Engineer: The target is a bacterial GYD family protein, and the binder is a small designed protein.
Target sequence: MARYVTLIRLTEQGAKGIKKSTGRARAFREAAGKAGVRVEAQYWTTGGYDGLLVVSAADEKNVLRCLTELAAAGNVHTETLQAFDAREFESIVGKRSSSIRPN
Starting binder, our first working design: SLEEAERELAEELREIQEEAVELVESGASREELEEVAGDALELFYRAKLVSRRKDTPRIRQLIEEAFELFRSIQRIIS

Predicted complex (target, then binder):
Amino acid sequence: MARYVTLIRLTEQGAKGIKKSTGRARAFREAAGKAGVRVEAQYWTTGGYDGLLVVSAADEKNVLRCLTELAAAGNVHTETLQAFDAREFESIVGKRSSSIRPN
Amino acid sequence: SLEEAERELAEELREIQEEAVELVESGASREELEEVAGDALELFYRAKLVSRRKDTPRIRQLIEEAFELFRSIQRIIS
């Protein structure tokens, strides 16, 4: 299971159509679900970004496909980060990988 | 121009403020108030777009005023 945080900035089109953004978000959640992508959280924000998504999928290619379609609609620009919760991150750092030792 | 964009946003904010007052005083429906709240929110996000090009004290004030107008209308609705 791979998890991503997507930071959103509205395009001019997206901002002008903000009244329809909750409908766009519902449509995205539905389309993502059909593609095997779960929308774990979604927010509209103040500050330097305009929104945030948290998504997960078993196959990360499905996330890329969904986010590509979202961007193609022309309402948002996205910046996508792979993310780990505490449990996932402990699994990464708690497993000691072999050290490469110089000869 | 950025100065022209700021002036246009300020004018739109004033128009939305005036419309909101008229709707409240006339006892407008929830739907009418939601529409004008949406207009204030749209202006908020458009002002943020302008601020990303150049962050000025005036654009920051417009951002704050647009969001506050949105919140004030939402309080009346709720």

Analyst: Everything said here about structure or binding is computed from predicted interfaces; none of it has been measured.

Engineer: The first trial makes two changes in the binder's helix 2, L41I and E42V. One swaps similar greasy side chains, the other removes a negative charge. What happens?

Analyst: Computed binding goes down sharply, so the working design stays as it is. Before the changes, the binder's L41 rests against the target's I18, and its E42 lies along the target's K16 and I18. Afterwards the model can't place the binder with confidence, so no new contacts can be read. Losing a negative charge beside K16 may be part of the cost, but the pair doesn't show which change matters more.

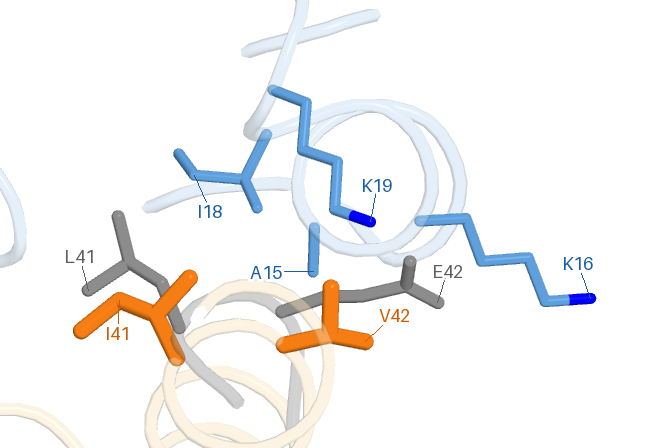
L41I and E42V, old side chains in gray and new ones in orange, near the target's A15, K16, I18 and K19 in blue. The close-ups each come from a single predicted structure, whose polar contacts are dashed; the discussion ignores those that don't recur across predictions.

Engineer: The next trial pairs D39S with R52H, both in helix 2. Each replaces a charged side chain with a smaller one. Does the binder tolerate that?

Analyst: It is much less likely to bind, by the model, and neither change is kept. In the working design, D39 forms a salt bridge with the target's K19. R52 forms one with the target's D50, hydrogen-bonds to the backbone of G48 and lies against R9, despite sharing that residue's positive charge. With both changed, the placement is no longer reliable. Serine has no charge to offer K19, which probably hurts, though the share owed to R52H stays unknown.

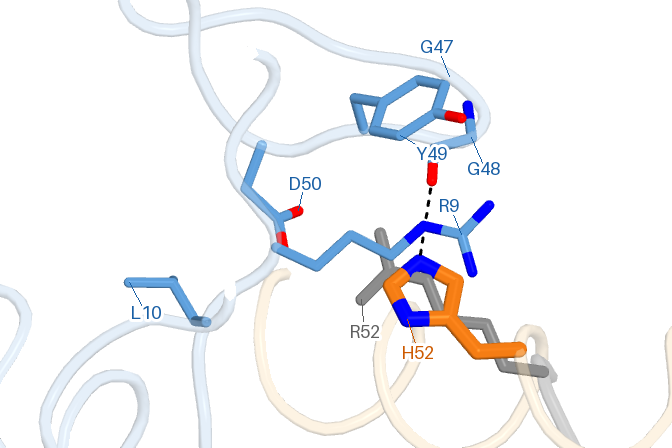
R52H beside the target's R9, L10, G47, G48, Y49 and D50.

Engineer: Now E35R and Y45N, again in helix 2. The first reverses a charge, and the second trades an aromatic ring for a small polar group.

Analyst: Predicted binding is greatly reduced, and the working design stands. E35 starts with two links to the target's K19, a salt bridge from its side chain and a hydrogen bond from its backbone. Y45 sits against the target's L10, I18 and D50. The new model gives no dependable arrangement. An arginine facing K19 would likely repel it, but the trial can't separate that from the loss of the ring.

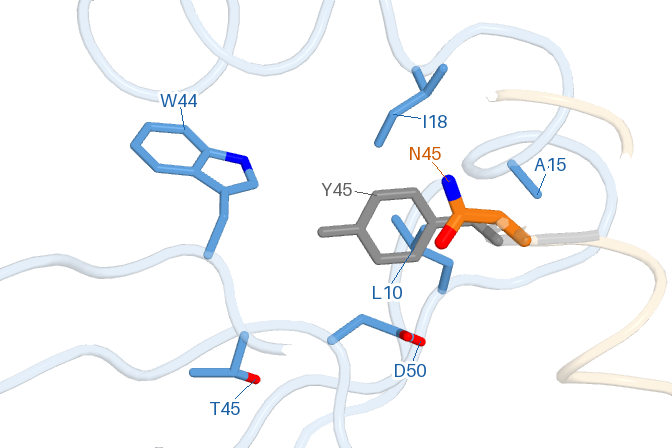
Y45N near the target's L10, A15, I18, W44, T45 and D50.

Engineer: This trial has a single change, D39Y, which puts a large aromatic ring where a small acid was.

Analyst: By the model, this binder is far less likely to bind, and D39 stays. Here the blame is clear, because nothing else changes. The aspartate's salt bridge with the target's K19 is its one listed contact, and the model with tyrosine has no trustworthy pose. The likely reason is simple: tyrosine is neutral and can't replace that charge pair.

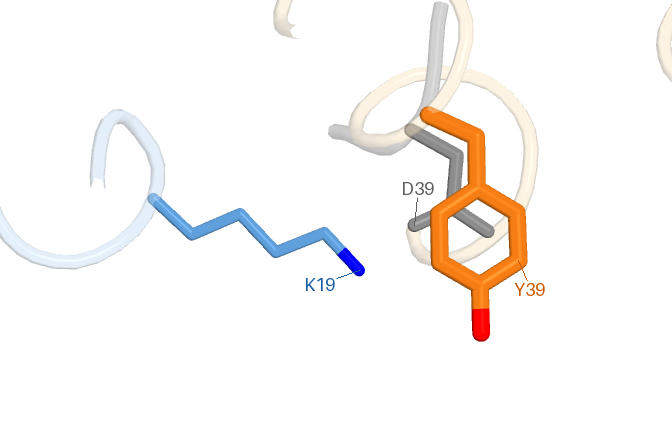
D39Y and the target's K19.

Engineer: What if position 39 keeps its charge? The next trial uses D39E, together with F44S, which swaps an aromatic ring for a small polar side chain.

Analyst: Computed binding again falls a long way, and both changes are dropped. D39 begins with its salt bridge to the target's K19, while F44 rests on the target's T46. Neither contact can be confirmed afterwards, since the predicted placement is uncertain. Serine is probably too small to fill the space of the phenylalanine, but D39E could be at fault as well.

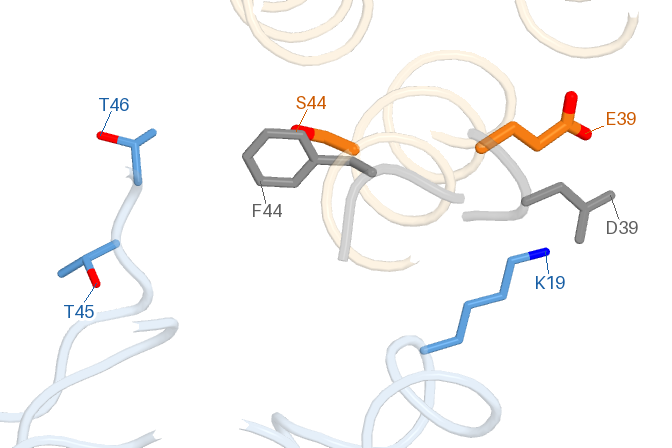
D39E and F44S, with the target's K19, T45 and T46.

Engineer: Next come E35D and L41F. One acid replaces another, slightly shorter, and a leucine becomes a bulkier aromatic.

Analyst: Predicted binding is much reduced, so the working design doesn't change. E35 holds the target's K19 by a salt bridge and a backbone hydrogen bond, and L41 lies against I18. With both changed, the model loses confidence in the pose. The shorter acid may reach K19 less well, but L41F might equally be the problem.

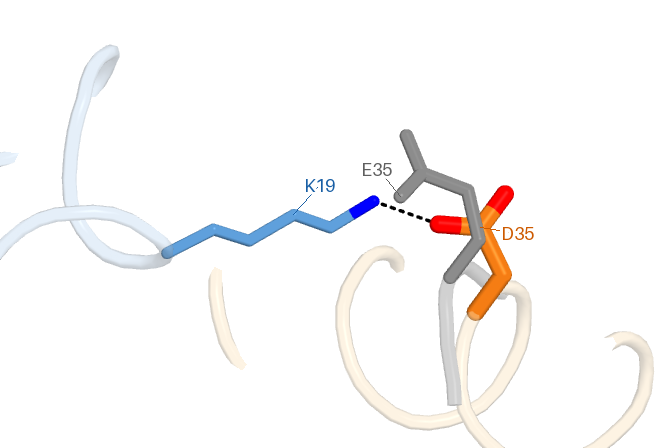
E35D and the target's K19.

Engineer: The next trial moves to helix 3 with L62I, a swap between two greasy side chains of the same size.

Analyst: Predicted binding is essentially unchanged, and L62 is kept. Neither leucine nor isoleucine has a lasting contact with the target, which probably explains the small effect. The model does show the binder's Y45 gaining a hydrogen bond to the backbone of the target's T45, yet that extra contact brings no overall gain.

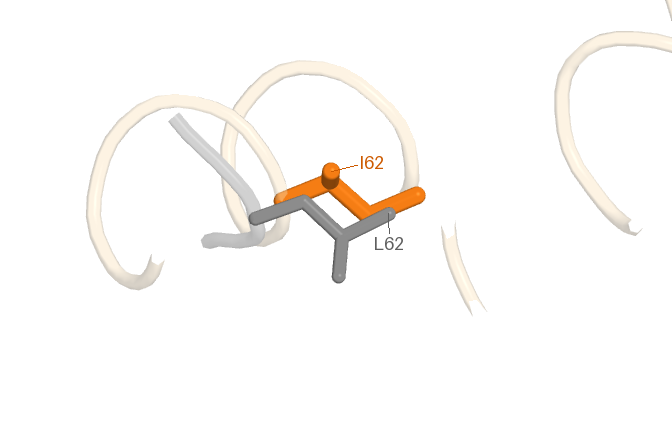
L62I, with no target residue close enough to be drawn.

Engineer: Back in helix 2, K48Y is tested alone. It replaces a long positive side chain with an aromatic one.

Analyst: Computed binding drops heavily, and K48 remains. This lysine does a lot of work: its side chain hydrogen-bonds to the backbone of the target's T45, G47 and Y49, and it forms a salt bridge with D50. With tyrosine there, no reliable pose emerges. Tyrosine can still hydrogen-bond, but it has no positive charge for D50, which is a likely reason for the loss.

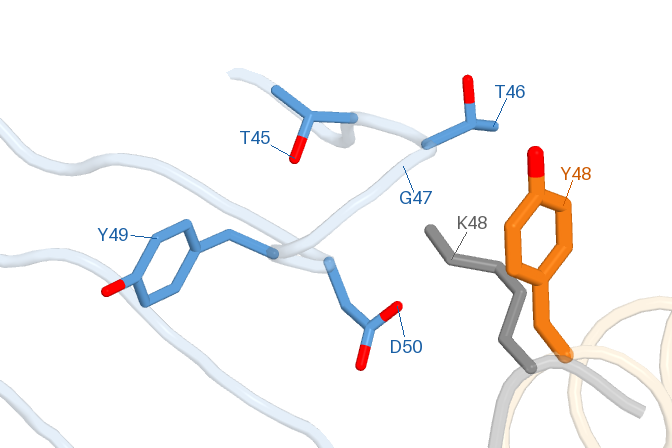
K48Y among the target's T45, T46, G47, Y49 and D50.

Engineer: This trial combines E42Y and L49T, also in helix 2. An acid becomes aromatic, and a greasy side chain becomes smaller and more polar.

Analyst: The pair is less likely to bind, by the model, so neither change is carried forward. The drop is plain rather than large. Originally E42 lies along the target's K16 and I18, and L49 rests against T11. The new placement is uncertain. Threonine offers less greasy surface, which may cost something, but E42Y changes at the same time.

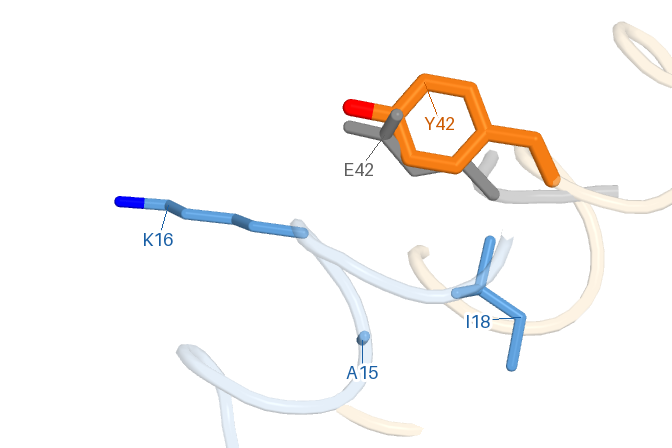
E42Y with the target's A15, K16 and I18.

Engineer: Now E42V with Y45R. Position 42 loses its charge while position 45 gains a positive one.

Analyst: Much reduced predicted binding, and the working design holds. E42 starts alongside the target's K16 and I18, and Y45 against L10, I18 and D50. Those contacts can't be traced in the new model, which has no confident placement. Arginine could in principle pair with D50, but it is probably a poor stand-in for a ring beside L10 and I18. E42V may contribute too.

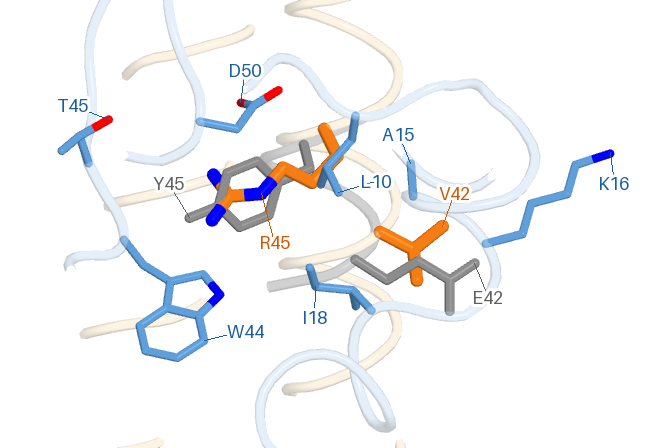
E42V and Y45R near the target's L10, A15, K16, I18, W44, T45 and D50.

Engineer: The same two positions change again, this time to E42D and Y45Q. The acid stays an acid, and the tyrosine becomes a neutral polar side chain.

Analyst: Computed binding sinks by a large margin, and both original residues stay. The starting contacts are those of the previous trial: E42 with the target's K16 and I18, Y45 with L10, I18 and D50. Again the pose isn't dependable. Glutamine lacks the aromatic surface of tyrosine, a plausible cost, though the shorter acid at 42 can't be cleared.

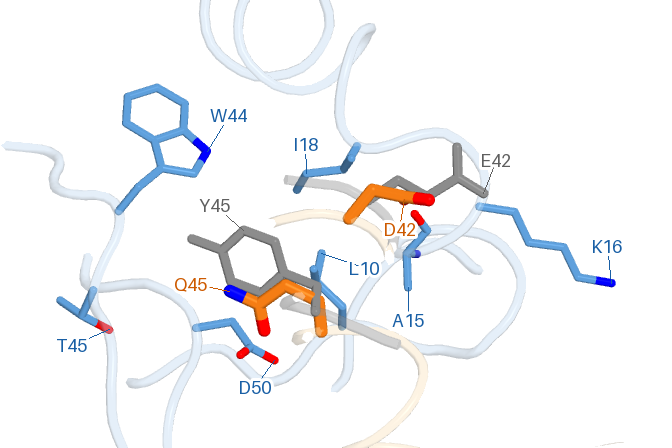
E42D and Y45Q, with the target's L10, A15, K16, I18, W44, T45 and D50.

Engineer: The next trial pairs A5K, in helix 1, with Y45F. The first adds a positive charge; the second keeps the ring but removes its hydroxyl.

Analyst: Predicted binding is improved, and both changes enter the working design. F45 keeps the tyrosine's contacts with the target's L10, I18 and D50. A5 has no lasting contact, whereas K5 comes just within reach of E12. Elsewhere, the binder's R46 now meets A15, and L49 also meets E12. Keeping the aromatic ring probably preserves the fit at 45, but the gain can't be assigned to either change alone.

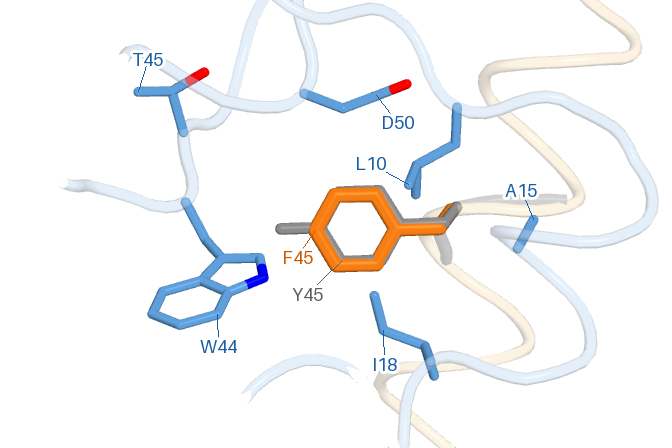
Y45F near the target's L10, A15, I18, W44, T45 and D50.

Engineer: With K5 and F45 in place, E42Y is tried by itself.

Analyst: This version is far less likely to bind, by the model, so E42 stays. The glutamate's contacts with the target's K16 and I18 give way to a pose the model doesn't trust. Nothing else changes, so the tyrosine is responsible here. It may suffer from lacking a negative charge near K16.

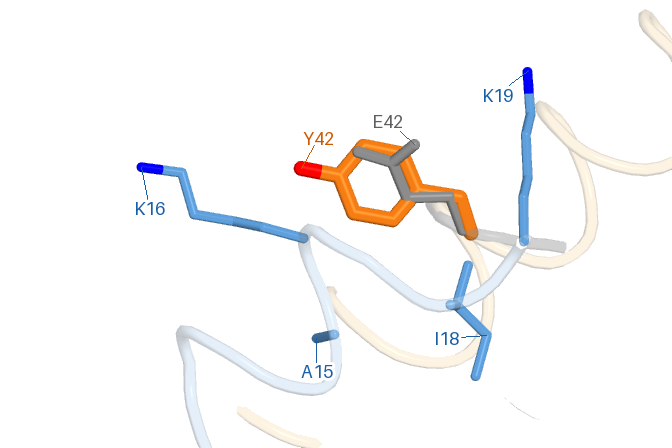
E42Y beside the target's A15, K16, I18 and K19.

Engineer: D39E also gets a trial of its own. The charge is the same, and the side chain is slightly longer.

Analyst: Computed binding goes down by a large amount, and the aspartate is retained. D39 has a salt bridge with the target's K19; E39 has no lasting contact with the target at all. The binder's R46 also loses its contact with A15. Since the charge is unchanged, the extra length is the likely culprit.

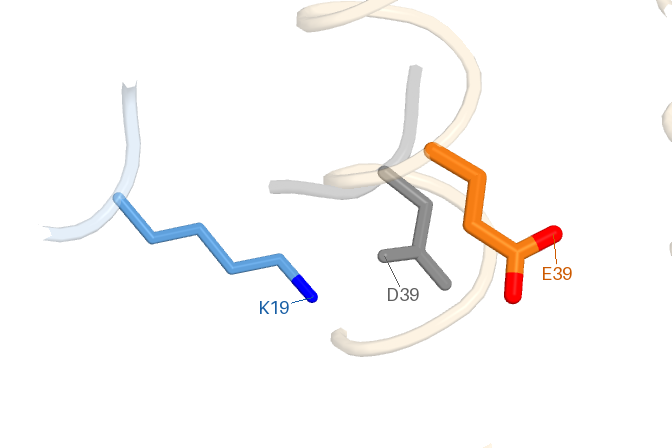
D39E and the target's K19.

Engineer: In helix 3, F67Q replaces an aromatic side chain with a polar one.

Analyst: The model predicts much weaker binding, and F67 stays. The phenylalanine rests firmly on the target's T46, while the glutamine only grazes it. R46 of the binder loses its contact with A15 as well. Q67 probably lacks the greasy surface needed to hold that spot.

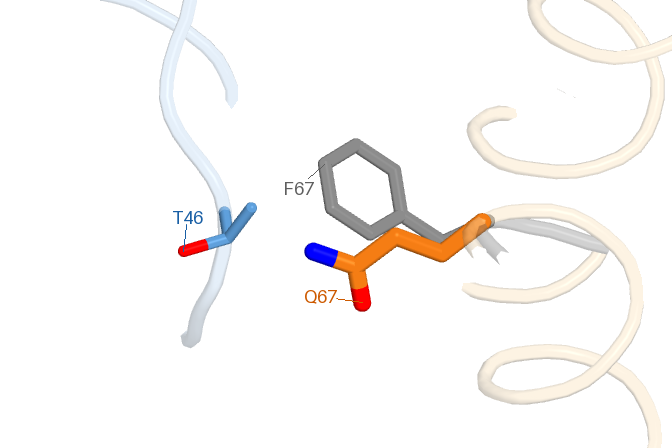
F67Q and the target's T46.

Engineer: Position 49 returns with L49V, a smaller side chain that is still greasy.

Analyst: It is more likely to bind, by the model, and V49 joins the working design. The leucine touches the target's T11 and E12; the valine rests against L10 instead. The binder's E35 also loses its salt bridge with K19, so the contacts don't clearly explain the gain. A smaller greasy side chain may simply suit this spot better.

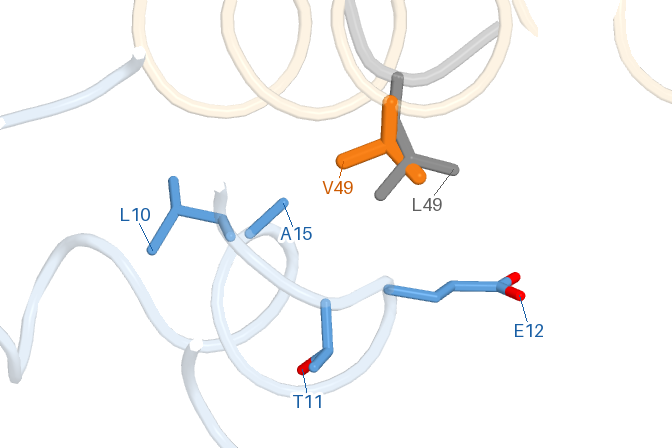
L49V near the target's L10, T11, E12 and A15.

Engineer: Now F44L and R52M together. The first gives up a ring, and the second gives up a positive charge.

Analyst: Predicted binding falls steeply, and neither change is kept. F44 rests on the target's T46. R52 pairs with D50, hydrogen-bonds to the G48 backbone and lies against R9. The new pose is unreliable. Methionine would remove the like charge near R9, but it also can't form the salt bridge with D50, probably the greater loss. F44L may add to the damage.

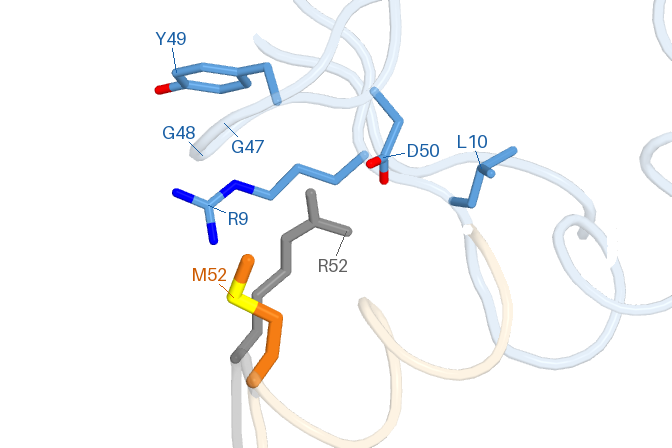
R52M among the target's R9, L10, G47, G48, Y49 and D50.

Engineer: The next trial takes L43V in helix 2 and R71L in helix 3. One trims a greasy side chain, and the other replaces a charge with a greasy group.

Analyst: Computed binding goes up, and both changes are carried forward. Neither position has a lasting contact with the target before or after. What does change is E35, which regains its salt bridge with the target's K19. That may help, but how these distant changes bring it about isn't clear from the contacts, nor is which of them matters.

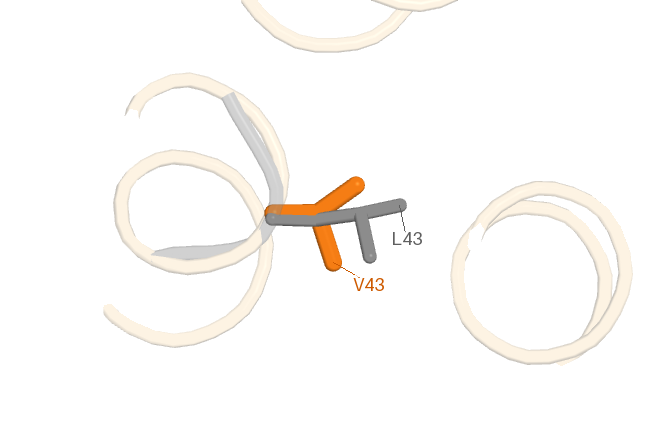
L43V, with no target residue close enough to be drawn.

Engineer: And R7E in helix 1 with K54L in the loop? Both remove a positive charge.

Analyst: Predicted binding stays about level, so R7 and K54 are kept. Neither position touches the target for long in either version, which likely accounts for the small effect. V49 of the binder does lose a contact with the target's E12, without a visible penalty.

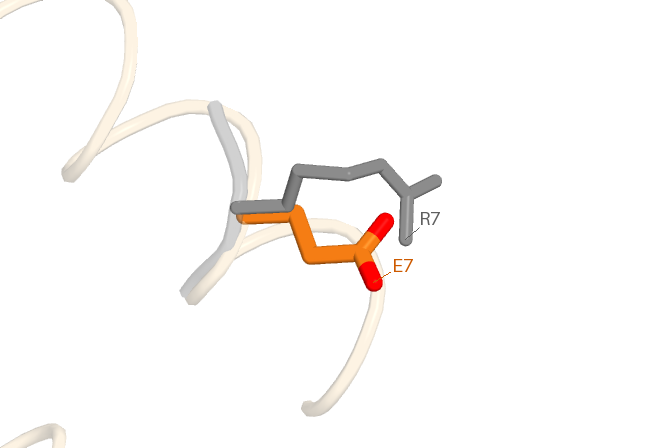
R7E, with no target residue close enough to be drawn.

Engineer: So where does the working design end up?

Analyst: The trials end with the version carrying A5K, L43V, Y45F, L49V and R71L. It is much more likely to bind than the starting design, by the model. In its final predicted interface, K5 forms a salt bridge with the target's E12.
Final binder: SLEEKERELAEELREIQEEAVELVESGASREELEEVAGDALEVFFRAKVVSRRKDTPRIRQLIEEAFELFLSIQRIIS

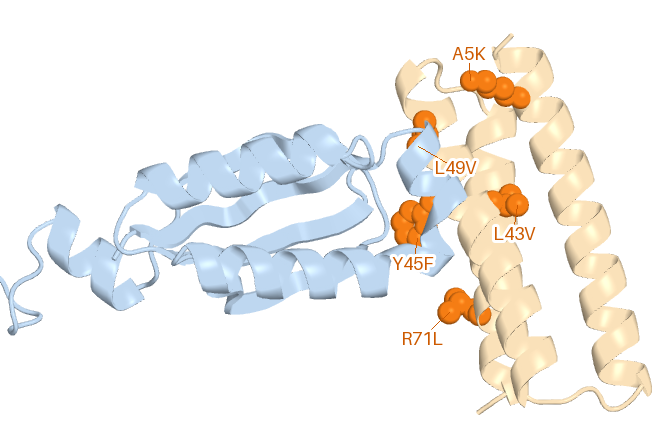
The whole final complex, target in pale blue and binder in pale orange, with the side chains that differ from the start as orange spheres.

Engineer: What does this target want from a binder?

Analyst: The predictions favor a helix 2 that matches charges at both ends of the site and puts greasy surface between them. Facing the target's K19, they favor acids. Aspartate at 39 has the firmest support, since tyrosine and even glutamate fail there alone. Glutamate at 35 looks useful too, but its replacements are tested only alongside other changes.

Facing D50, they favor positive side chains. K48 also holds the backbone of T45, G47 and Y49, and tyrosine alone fails there. R52 seems valuable despite its neighbor R9, though its replacements, too, come only in pairs.

Between these, position 45 favors an aromatic ring against L10 and I18. Phenylalanine appears in an improved design, while asparagine, arginine and glutamine appear in failed pairs. Position 49 favors a compact greasy side chain, with valine better than leucine when tested alone. At 67, phenylalanine on T46 clearly beats glutamine. F44 probably plays a similar role, and L41 may do so against I18, but neither is tested alone. E42 is best left as it is: tyrosine fails there alone, and valine and aspartate fail in company.

What to avoid, then, is losing or reversing the charges that face K19 and D50, assuming that a similar acid will do at 39, or putting polar groups where rings rest. Away from the target, L62I and the R7E and K54L pair change little, yet L43V with R71L comes with a gain. Distant positions are therefore worth testing, but their effects are harder to foresee.